Antibody Fv design against an antibiotic biosynthesis monooxygenase from Gemmatimonas sp.

Target sequence: MSQSATTTPTTTPCLEIAVSDVHTSALDEFPAQQVAVHDALRAVPGFIASERLQGLSTPTLFADYITWASRESAEAAAAQMAVMPVAAGFMASIRTMRTFAHLPVQPSTSGEGGL

Starting Fv, numbered sequentially along each chain: VH: QVQLVQSGAEVKKPGSSVKVSCKASGGTLSRAVTSWVRQAPGQGLEWMGWIIMKYRVPNYAQKFQGRVIITADESSNTAYMELNSLKSEDTAVYYCAKSDDGSSGVIGGIPNLTLAIWGQGTMVTVSS VL: DIVLTQTPLSLPVSLGDQASISCRSSQSLLDMFGDTLLHWYLQKPGQSPKLLIYKASNRFSGVPDRFSGSGSGTDFTLKISRVEAEDLGVYFCSQDVQHGKVTFGAGTKLELK

The two are predicted to dock like this:
């Protein structure tokens, strides 16, 4: 993320990261719940991409990586998530949210994109 | 500091509708969760729903789904609750209340539904 | 839905007494962030409710330290160490651990003997 002092751009992409432990009793249902939430988020303004992840050696560990067009769109999406019917089961399946963060892309050291 | 001022008392006939306003002064409702709660005479508190003004994202209690419409107008810093098809059992004091936040009212899809600041209440009487 | 059961429904006291009000939840009120989403409100006669305690044990700004909240999981208590006349009214507990939903207890009326 970079914001110029001469302008006030809000177009820096923002990554949303959620890392969670899922209740063992919800493991059979959670992948489908996760898909349903990601599908619903695709319709939210500012959505760019998402990834669903599961731990290799910790099968109750899951992650959601979602790229938003801006910090504002990521925040608006969180408000939408609060009212989505599909989110209720998804949220109930989570035992512990290890990490939830919105992470604007940091500028490169020379102003050019290293990946 | 932030104060919530509601519209005045109303007397309504069964089958009609009522729209109660809740205007904030000394601060904004913008990103805060604004809730609507009612209390029938001599009874407890009953949650009706909430809205986030900036995003116009409402949520309704199941009991009121289909009869209640919660809206907001950011330019006037005012939230509204409209209850349709009124019955005598809808006679109550209607309150708006907001969370106490200086930032987002939602984190990780979880709304802050702590009711820190309350309006004065609006008496709605439904009688034939 | 989560049910909150408050006991007693009426609590007669003398000024200066210690008072204890219970709220029991049908389900755990612990959320995914480790917070307990149980809150206490006081409604004095003729007034709007006011927040006293949030997240089980945190006093809201301006609330006297004679009020304390405790409990975890499903069993919660509000204590008033020394009741004053301004403490009389109806006490409500609430929860919002269910996604986007709020439930109130039925209330406990604190009143003079």
């Amino acid at each position: 993320m970079s914001q110029s002092a001469t302008t006030t751009p809000t177009t820096t992409p923002c990554l949303e990261i959620a890392v969670s432990d899922v209740h063992t009793s919800a493991l059979d249902e959670f992948p489908a719940q996760q898909v349903a939430v990601h599908d619903a988020l695709r319709a939210v303004p500012g959505f760019i991409a998402s990834e669903r992840l599961q731990g290799l050696s910790t099968p109750t560990l899951f992650a959601d990586y979602i790229t938003w067009a801006s910090r504002e769109s990521a925040e608006a999406a969180a408000a939408q998530m609060a009212v989505m019917p599909v989110a209720a089961g998804f949220m109930a399946s989570i035992r512990t949210m290890r990490t939830f963060a919105h992470l604007p892309v940091q500028p490169s050291t020379s102003g050019e994109g290293g990946l | 500091q932030v104060q919530l001022v509601q519209s005045g008392a109303e007397v309504k006939k069964p089958g009609s509708s009522v729209k109660v306003s809740c205007k904030a002064s000394g601060g904004t409702l913008s990103r805060a969760v604004t809730s609507w709660v009612r209390q029938a005479p001599g009874q407890g508190l009953e949650w009706m729903g909430w809205i986030i003004m900036k995003y116009r994202v409402p949520n309704y209690a199941q009991k009121f789904q289909g009869r209640v419409i919660i809206t907001a107008d950011e330019s006037s810093n005012t939230a509204y609750m409209e209850l349709n098809s009124l019955k005598s059992e809808d006679t109550a004091v209607y309150y708006c209340a907001k969370s106490d936040d200086g930032s987002s009212g939602v984190i990780g899809g979880i709304p802050n539904l702590t009711l820190a600041i309350w309006g004065q209440g609006t008496m709605v009487t439904v009688s034939s | 839905d989560i049910v909150l059961t408050q006991t007693p429904l009426s609590l007669p006291v003398s000024l200066g007494d210690q008072a204890s009000i219970s709220c029991r939840s049908s389900q755990s009120l612990l959320d995914m962030f480790g917070d307990t989403l149980l809150h206490w409100y006081l409604q004095k006669p003729g007034q709007s409710p006011k927040l006293l305690i949030y997240k089980a044990s945190n006093r809201f700004s301006g609330v006297p330290d004679r009020f304390s909240g405790s409990g975890s999981g499903t069993d919660f208590t509000l204590k008033i160490s020394r009741v004053e006349a301004e403490d009389l009214g109806v006490y409500f507990c609430s929860q919002d651990v269910q996604h986007g939903k709020v439930t109130f207890g039925a209330g406990t009326k604190l009143e003079l003997k």

All structures and binding outcomes here were computed, and none was measured.

1. Light H99A ranked worse than the starting design. In CDR-L3, the histidine had hydrogen-bonded to the backbone of target M81 and A82 and rested against target A82, A87, A88 and M91. Alanine kept no stable contact, and heavy V106 and P111 also lost their packing on target A82. A methyl group was probably too short to reach this helical surface.

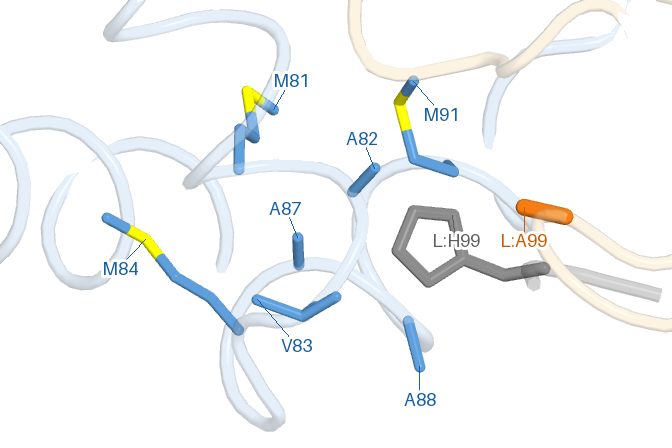
Light H99A beside target M81, A82, A87, A88 and M91, with the old side chain gray, the new one orange and the target's residues blue. Dashes in these pictures mark polar contacts in a single prediction; some don't hold up in repeat predictions, and the text doesn't count them.

2. Heavy W50Y/K54L/G109D with light F33D ranked far worse, and no reliable binding pose emerged. Heavy W50 in CDR-H2 had covered target A82 and V83, and light F33 in CDR-L1 had lain against target M97, while heavy K54 had no lasting contact. Heavy G109 in CDR-H3 had only brushed the target. Aspartates beside largely nonpolar surfaces may have been costly, but no single mutation could be blamed.

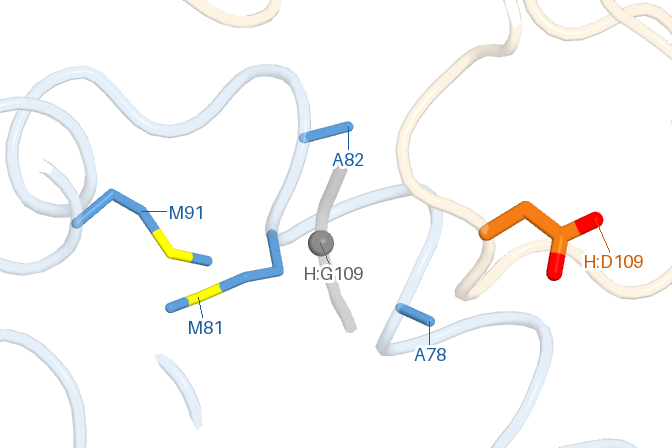
Heavy G109D near target A78, M81, A82 and M91, overlaid on the earlier design's pose.

3. Light F33I was predicted to bind more weakly. Isoleucine lost the phenylalanine's contact with target M97, on a strand, and new contacts between heavy Y55 and target E75 did not compensate. Methionine packs well against aromatic rings, so reach and shape probably mattered as well as hydrophobicity.

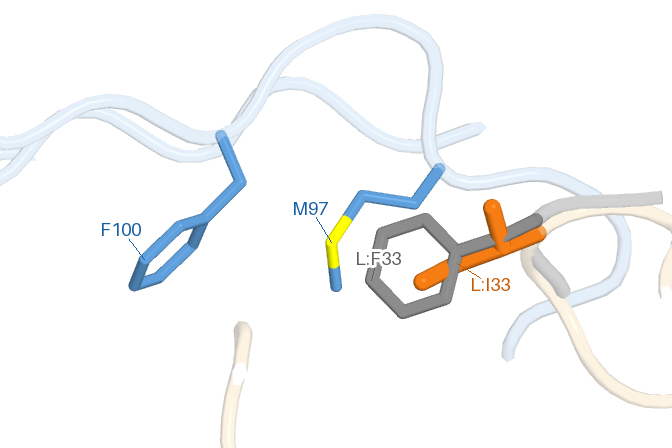
Light F33I beside target M97 and F100.

4. Heavy K54R/Y55H/V57A/G108Y ranked worse. In CDR-H2, R54 gained a salt bridge to target E72 and H55 stayed on target A76 and A79, but A57 lost target A79 and held only V83. In CDR-H3, Y108 reached target A18, M81, F90, M91, M97 and F100 and hydrogen-bonded to target D64. Heavy V106 and P111 came off target A82, and light H99 lost its bond to target M81. The added contacts evidently did not offset the costs, whose source remained uncertain.

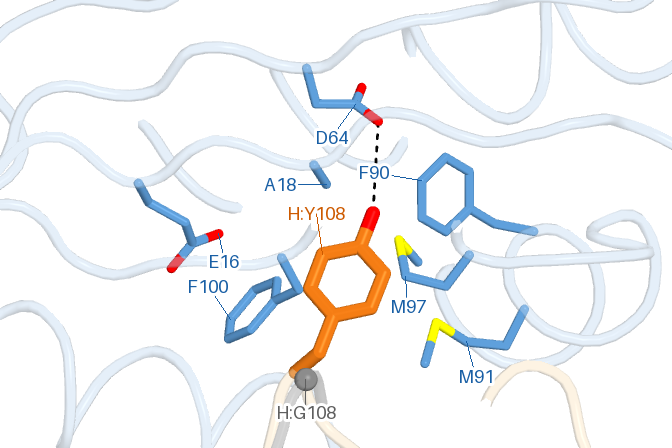
Heavy G108Y among target A18, D64, F90, M91, M97 and F100.

5. Heavy G108F alone ranked better and became the template, the design on which later mutations were made. Glycine had only grazed target M91 and F100. Phenylalanine settled among target A18, M81, F90, M91, I94, M97 and F100, between the helices and strands, and neighbouring heavy I107 gained contact with target F100. Filling this hydrophobic pocket apparently outweighed the loss of heavy V106 and P111 packing on target A82. The previous candidate's setback could therefore have come from its CDR-H2 mutations or the tyrosine hydroxyl.

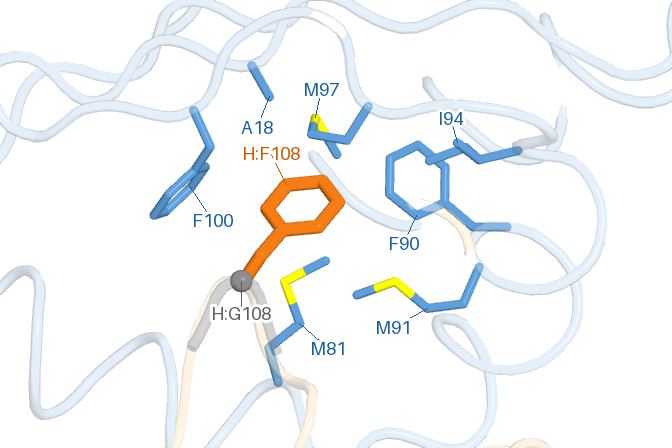
Heavy G108F among target A18, M81, F90, M91, I94, M97 and F100.

6. Heavy Y55K/V57L/V106L/G109R ranked far worse, with no dependable model of the complex. Heavy Y55, V57 and V106 had all met target A79 on a helix rich in alanine, and heavy G109 had skimmed the same helix. Removing the ring at 55 while enlarging the other side chains may have spoiled a close fit.

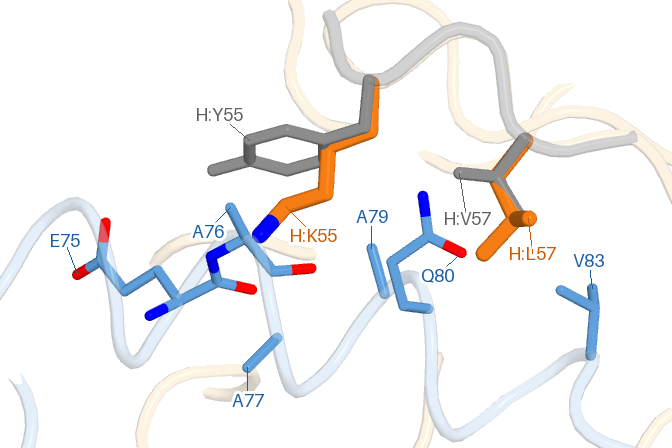
Heavy Y55K/V57L near target E75, A76, A79, Q80 and V83, overlaid on the earlier design's pose.

7. Heavy P58A/I107K with light M32F/V97F was predicted to bind more tightly and was carried forward as the template. Light F32 in CDR-L1 kept the methionine's packing on target M91, I94, T96 and M97 and its backbone hydrogen bond to target M97. Heavy K107, like the isoleucine, lay against target F100. Heavy A58 in CDR-H2 still only brushed target V83, and light position 97 in CDR-L3 remained without a stable contact. These unchanged contacts did not explain the gain or single out a mutation.

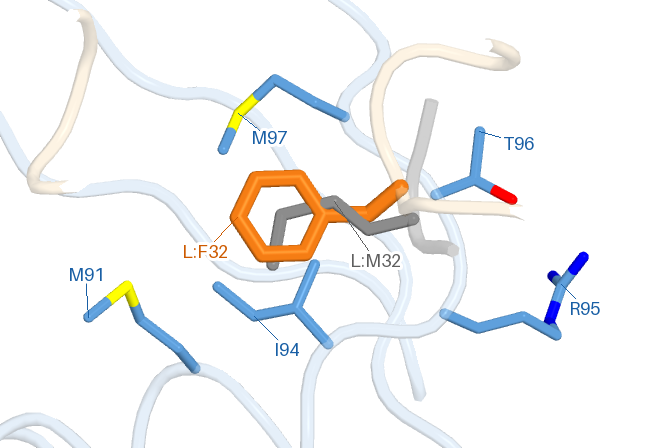
Light M32F beside target M91, I94, R95, T96 and M97.

8. Heavy V57H/G109S with light F32L/F33L ranked far below the template and could not be placed reliably on the target. The leucines replaced both CDR-L1 rings around target M97, histidine replaced the valine against target A79 and V83, and serine added a side chain close to the helix. Losing the light F33 ring had already hurt once and plausibly contributed again.

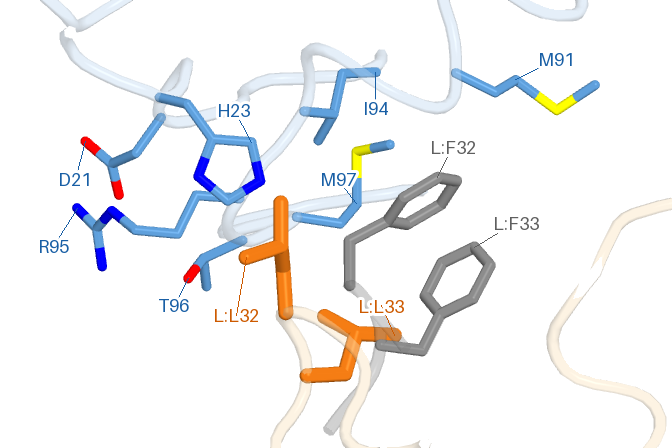
Light F32L/F33L near target M91, I94, T96 and M97, overlaid on the earlier design's pose.

9. Heavy G109T/I110P/P111F with light F33I also ranked far worse, without a credible pose. The three CDR-H3 residues had made only glancing contacts, so replacing a glycine and shifting a proline may have acted by distorting the loop next to heavy F108. Light F33I, unfavourable on its own earlier, removed the ring that now met target M97 and F100.

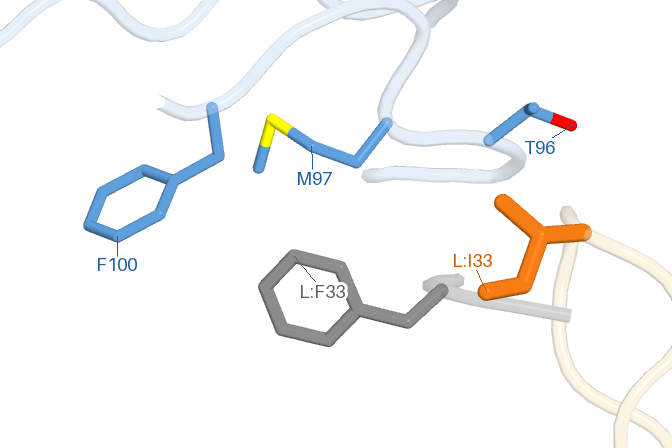
Light F33I near target T96, M97 and F100, overlaid on the earlier design's pose.

10. With heavy G105A/P111V, the candidate ranked better and became the template. In CDR-H3, position 105 had no stable target contact before or after, and V111 only grazed target A82, as the proline had. Light H99 regained its bond to the backbone of target M81 and its packing on target A87, while heavy F108 lost target I94. The benefit was probably indirect, perhaps through loop shape, and could not be assigned to either mutation.

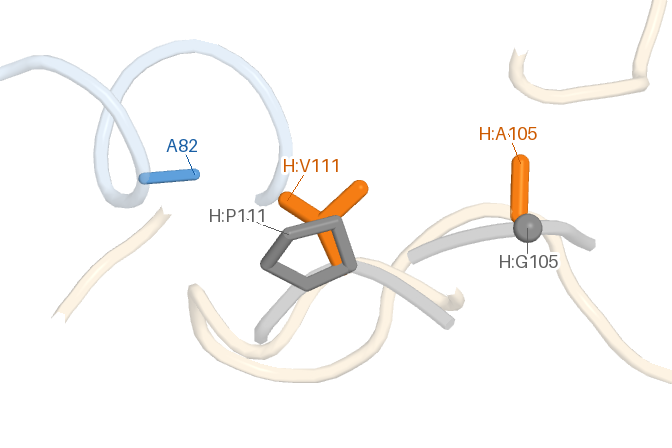
Heavy G105A/P111V with target A82.

11. Light H99F ranked about the same and was not kept. Phenylalanine gave up the histidine's backbone hydrogen bonds and its packing on target A82, A87 and A88, lying instead against target M91 and A92. Since alanine had ranked worse here, a ring that reached the target seemed to matter more than those particular bonds.

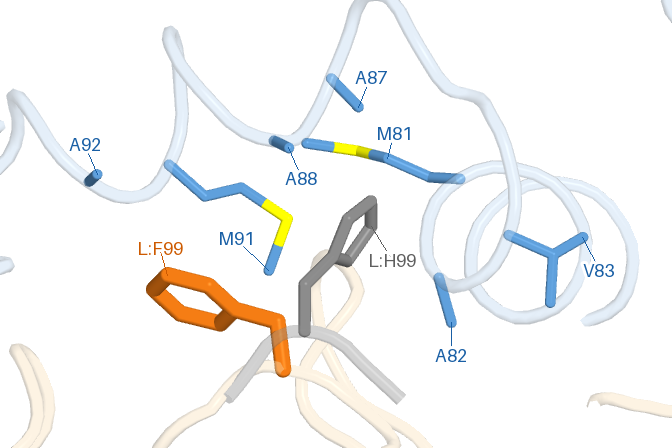
Light H99F near target M81, A82, A87, A88, M91 and A92.

12. Light G100S left predicted binding essentially unchanged, and the template stayed. Both glycine and serine merely brushed target A82 from CDR-L3. Light H99 lost its bond to target M81 and its packing on target A82, and heavy G109 lost a backbone hydrogen bond that the template made to target A78. The contacts did not explain why these losses were tolerated.

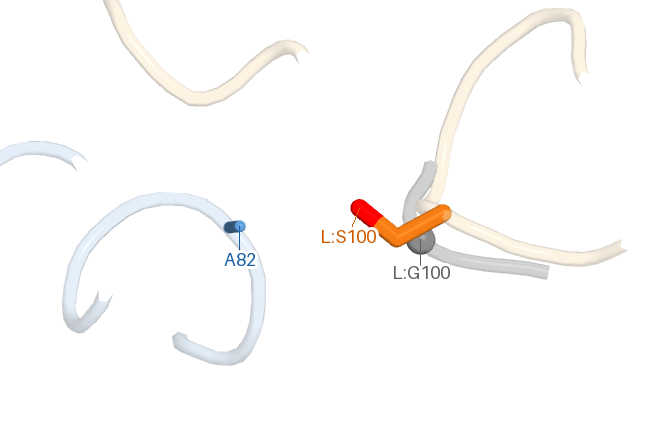
Light G100S beside target A82.

13. Heavy F108W with light F32Y ranked about level with the template and was not adopted. Tryptophan kept the phenylalanine's pocket contacts and extended to target E16, D64 and I66, while light Y32 reproduced the contacts of F32. Heavy G109 lost its bond to target A78, and light H99 came off target A87. The pocket appeared to accept a larger ring, though the pair brought no net benefit.

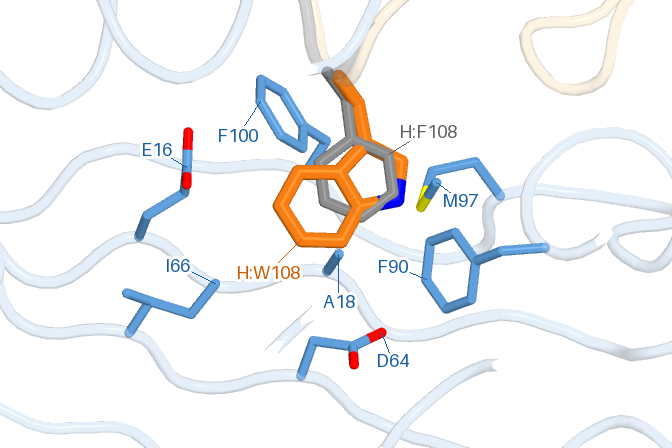
Heavy F108W among target E16, A18, D64, I66, F90, M97 and F100.

14. Heavy R31G/Y55N/V106I/G109P ranked far worse. Glycine removed the CDR-H1 salt bridge to target E75, and asparagine lost the tyrosine's hydrogen bond to that glutamate and its packing on target E75 and A76. Heavy I106 held target A79 but not A78. Heavy P109, which has no backbone NH, touched target M91 and lacked the glycine's bond to target A78. Heavy K107 also left target F100, and heavy F108 lost target A18 and F90, suggesting that both the helix and the pocket were held less well.

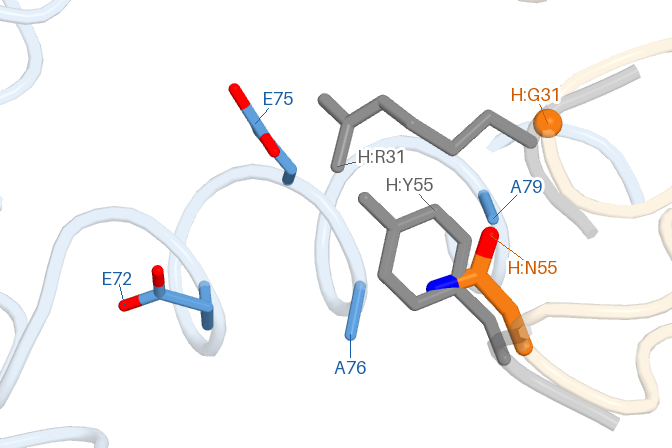
Heavy R31G/Y55N near target E72, E75, A76 and A79.

15. Weaker binding was predicted for heavy V57F. Valine had fitted against target A79, Q80 and V83, whereas phenylalanine kept the first two and lost V83. The ring was probably too bulky to sit as snugly on this helix face.

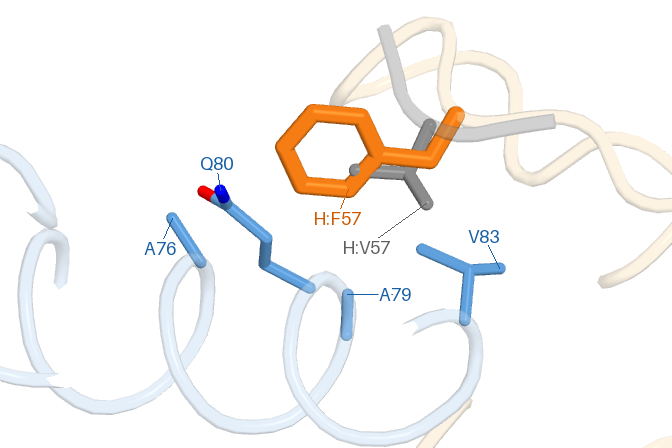
Heavy V57F beside target A76, A79, Q80 and V83.

16. Heavy K54T/Y55G/V106M/I110E ranked far worse. Heavy T54 exchanged a glancing contact with target E72 for packing on target A76, but G55 lost everything the tyrosine had made with target E75, A76 and A79. Heavy M106 traded target A78 for E75 while keeping A79, and heavy E110 put a charge near nonpolar target M91. The missing tyrosine was a plausible cause, though it was not tested alone.

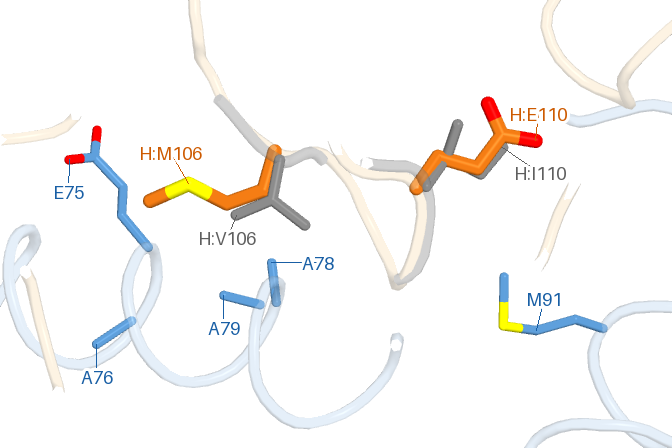
Heavy V106M/I110E near target E75, A76, A78, A79 and M91.

The best design overall was candidate 10, which carried heavy P58A/G105A/I107K/G108F/P111V and light M32F/V97F. It ranked far better than the start, and its interface was predicted with confidence.

Final Fv: VH: QVQLVQSGAEVKKPGSSVKVSCKASGGTLSRAVTSWVRQAPGQGLEWMGWIIMKYRVANYAQKFQGRVIITADESSNTAYMELNSLKSEDTAVYYCAKSDDGSSAVKFGIVNLTLAIWGQGTMVTVSS VL: DIVLTQTPLSLPVSLGDQASISCRSSQSLLDFFGDTLLHWYLQKPGQSPKLLIYKASNRFSGVPDRFSGSGSGTDFTLKISRVEAEDLGVYFCSQDFQHGKVTFGAGTKLELK

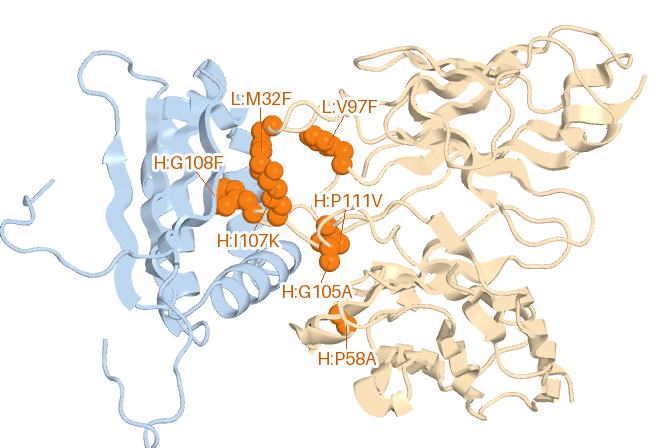
The whole final complex, with the target pale blue, the binder pale orange and the side chains that differ from the start as orange spheres.

Above all, the predictions favoured an aromatic side chain at heavy 108, in the pocket formed by target A18, M81, F90, M97 and F100. Phenylalanine there was the only mutation shown to help by itself. They also favoured rings at light 32 and 33 around target M97, with clearer evidence for 33, and histidine or phenylalanine at light 99 against target M91.

Along the target helix, the favoured design kept heavy R31 and Y55 bonded to target E75, heavy W50 over target A82 and V83, heavy N59 beside target V83, and compact valines at heavy 57 and 106 against target A79. Every candidate that replaced heavy Y55 ranked worse, and every one that replaced heavy G109 ranked far worse, though always alongside other mutations. The predictions thus favoured retaining both, and avoiding a bulky ring at heavy 57, isoleucine at light 33 and alanine at light 99.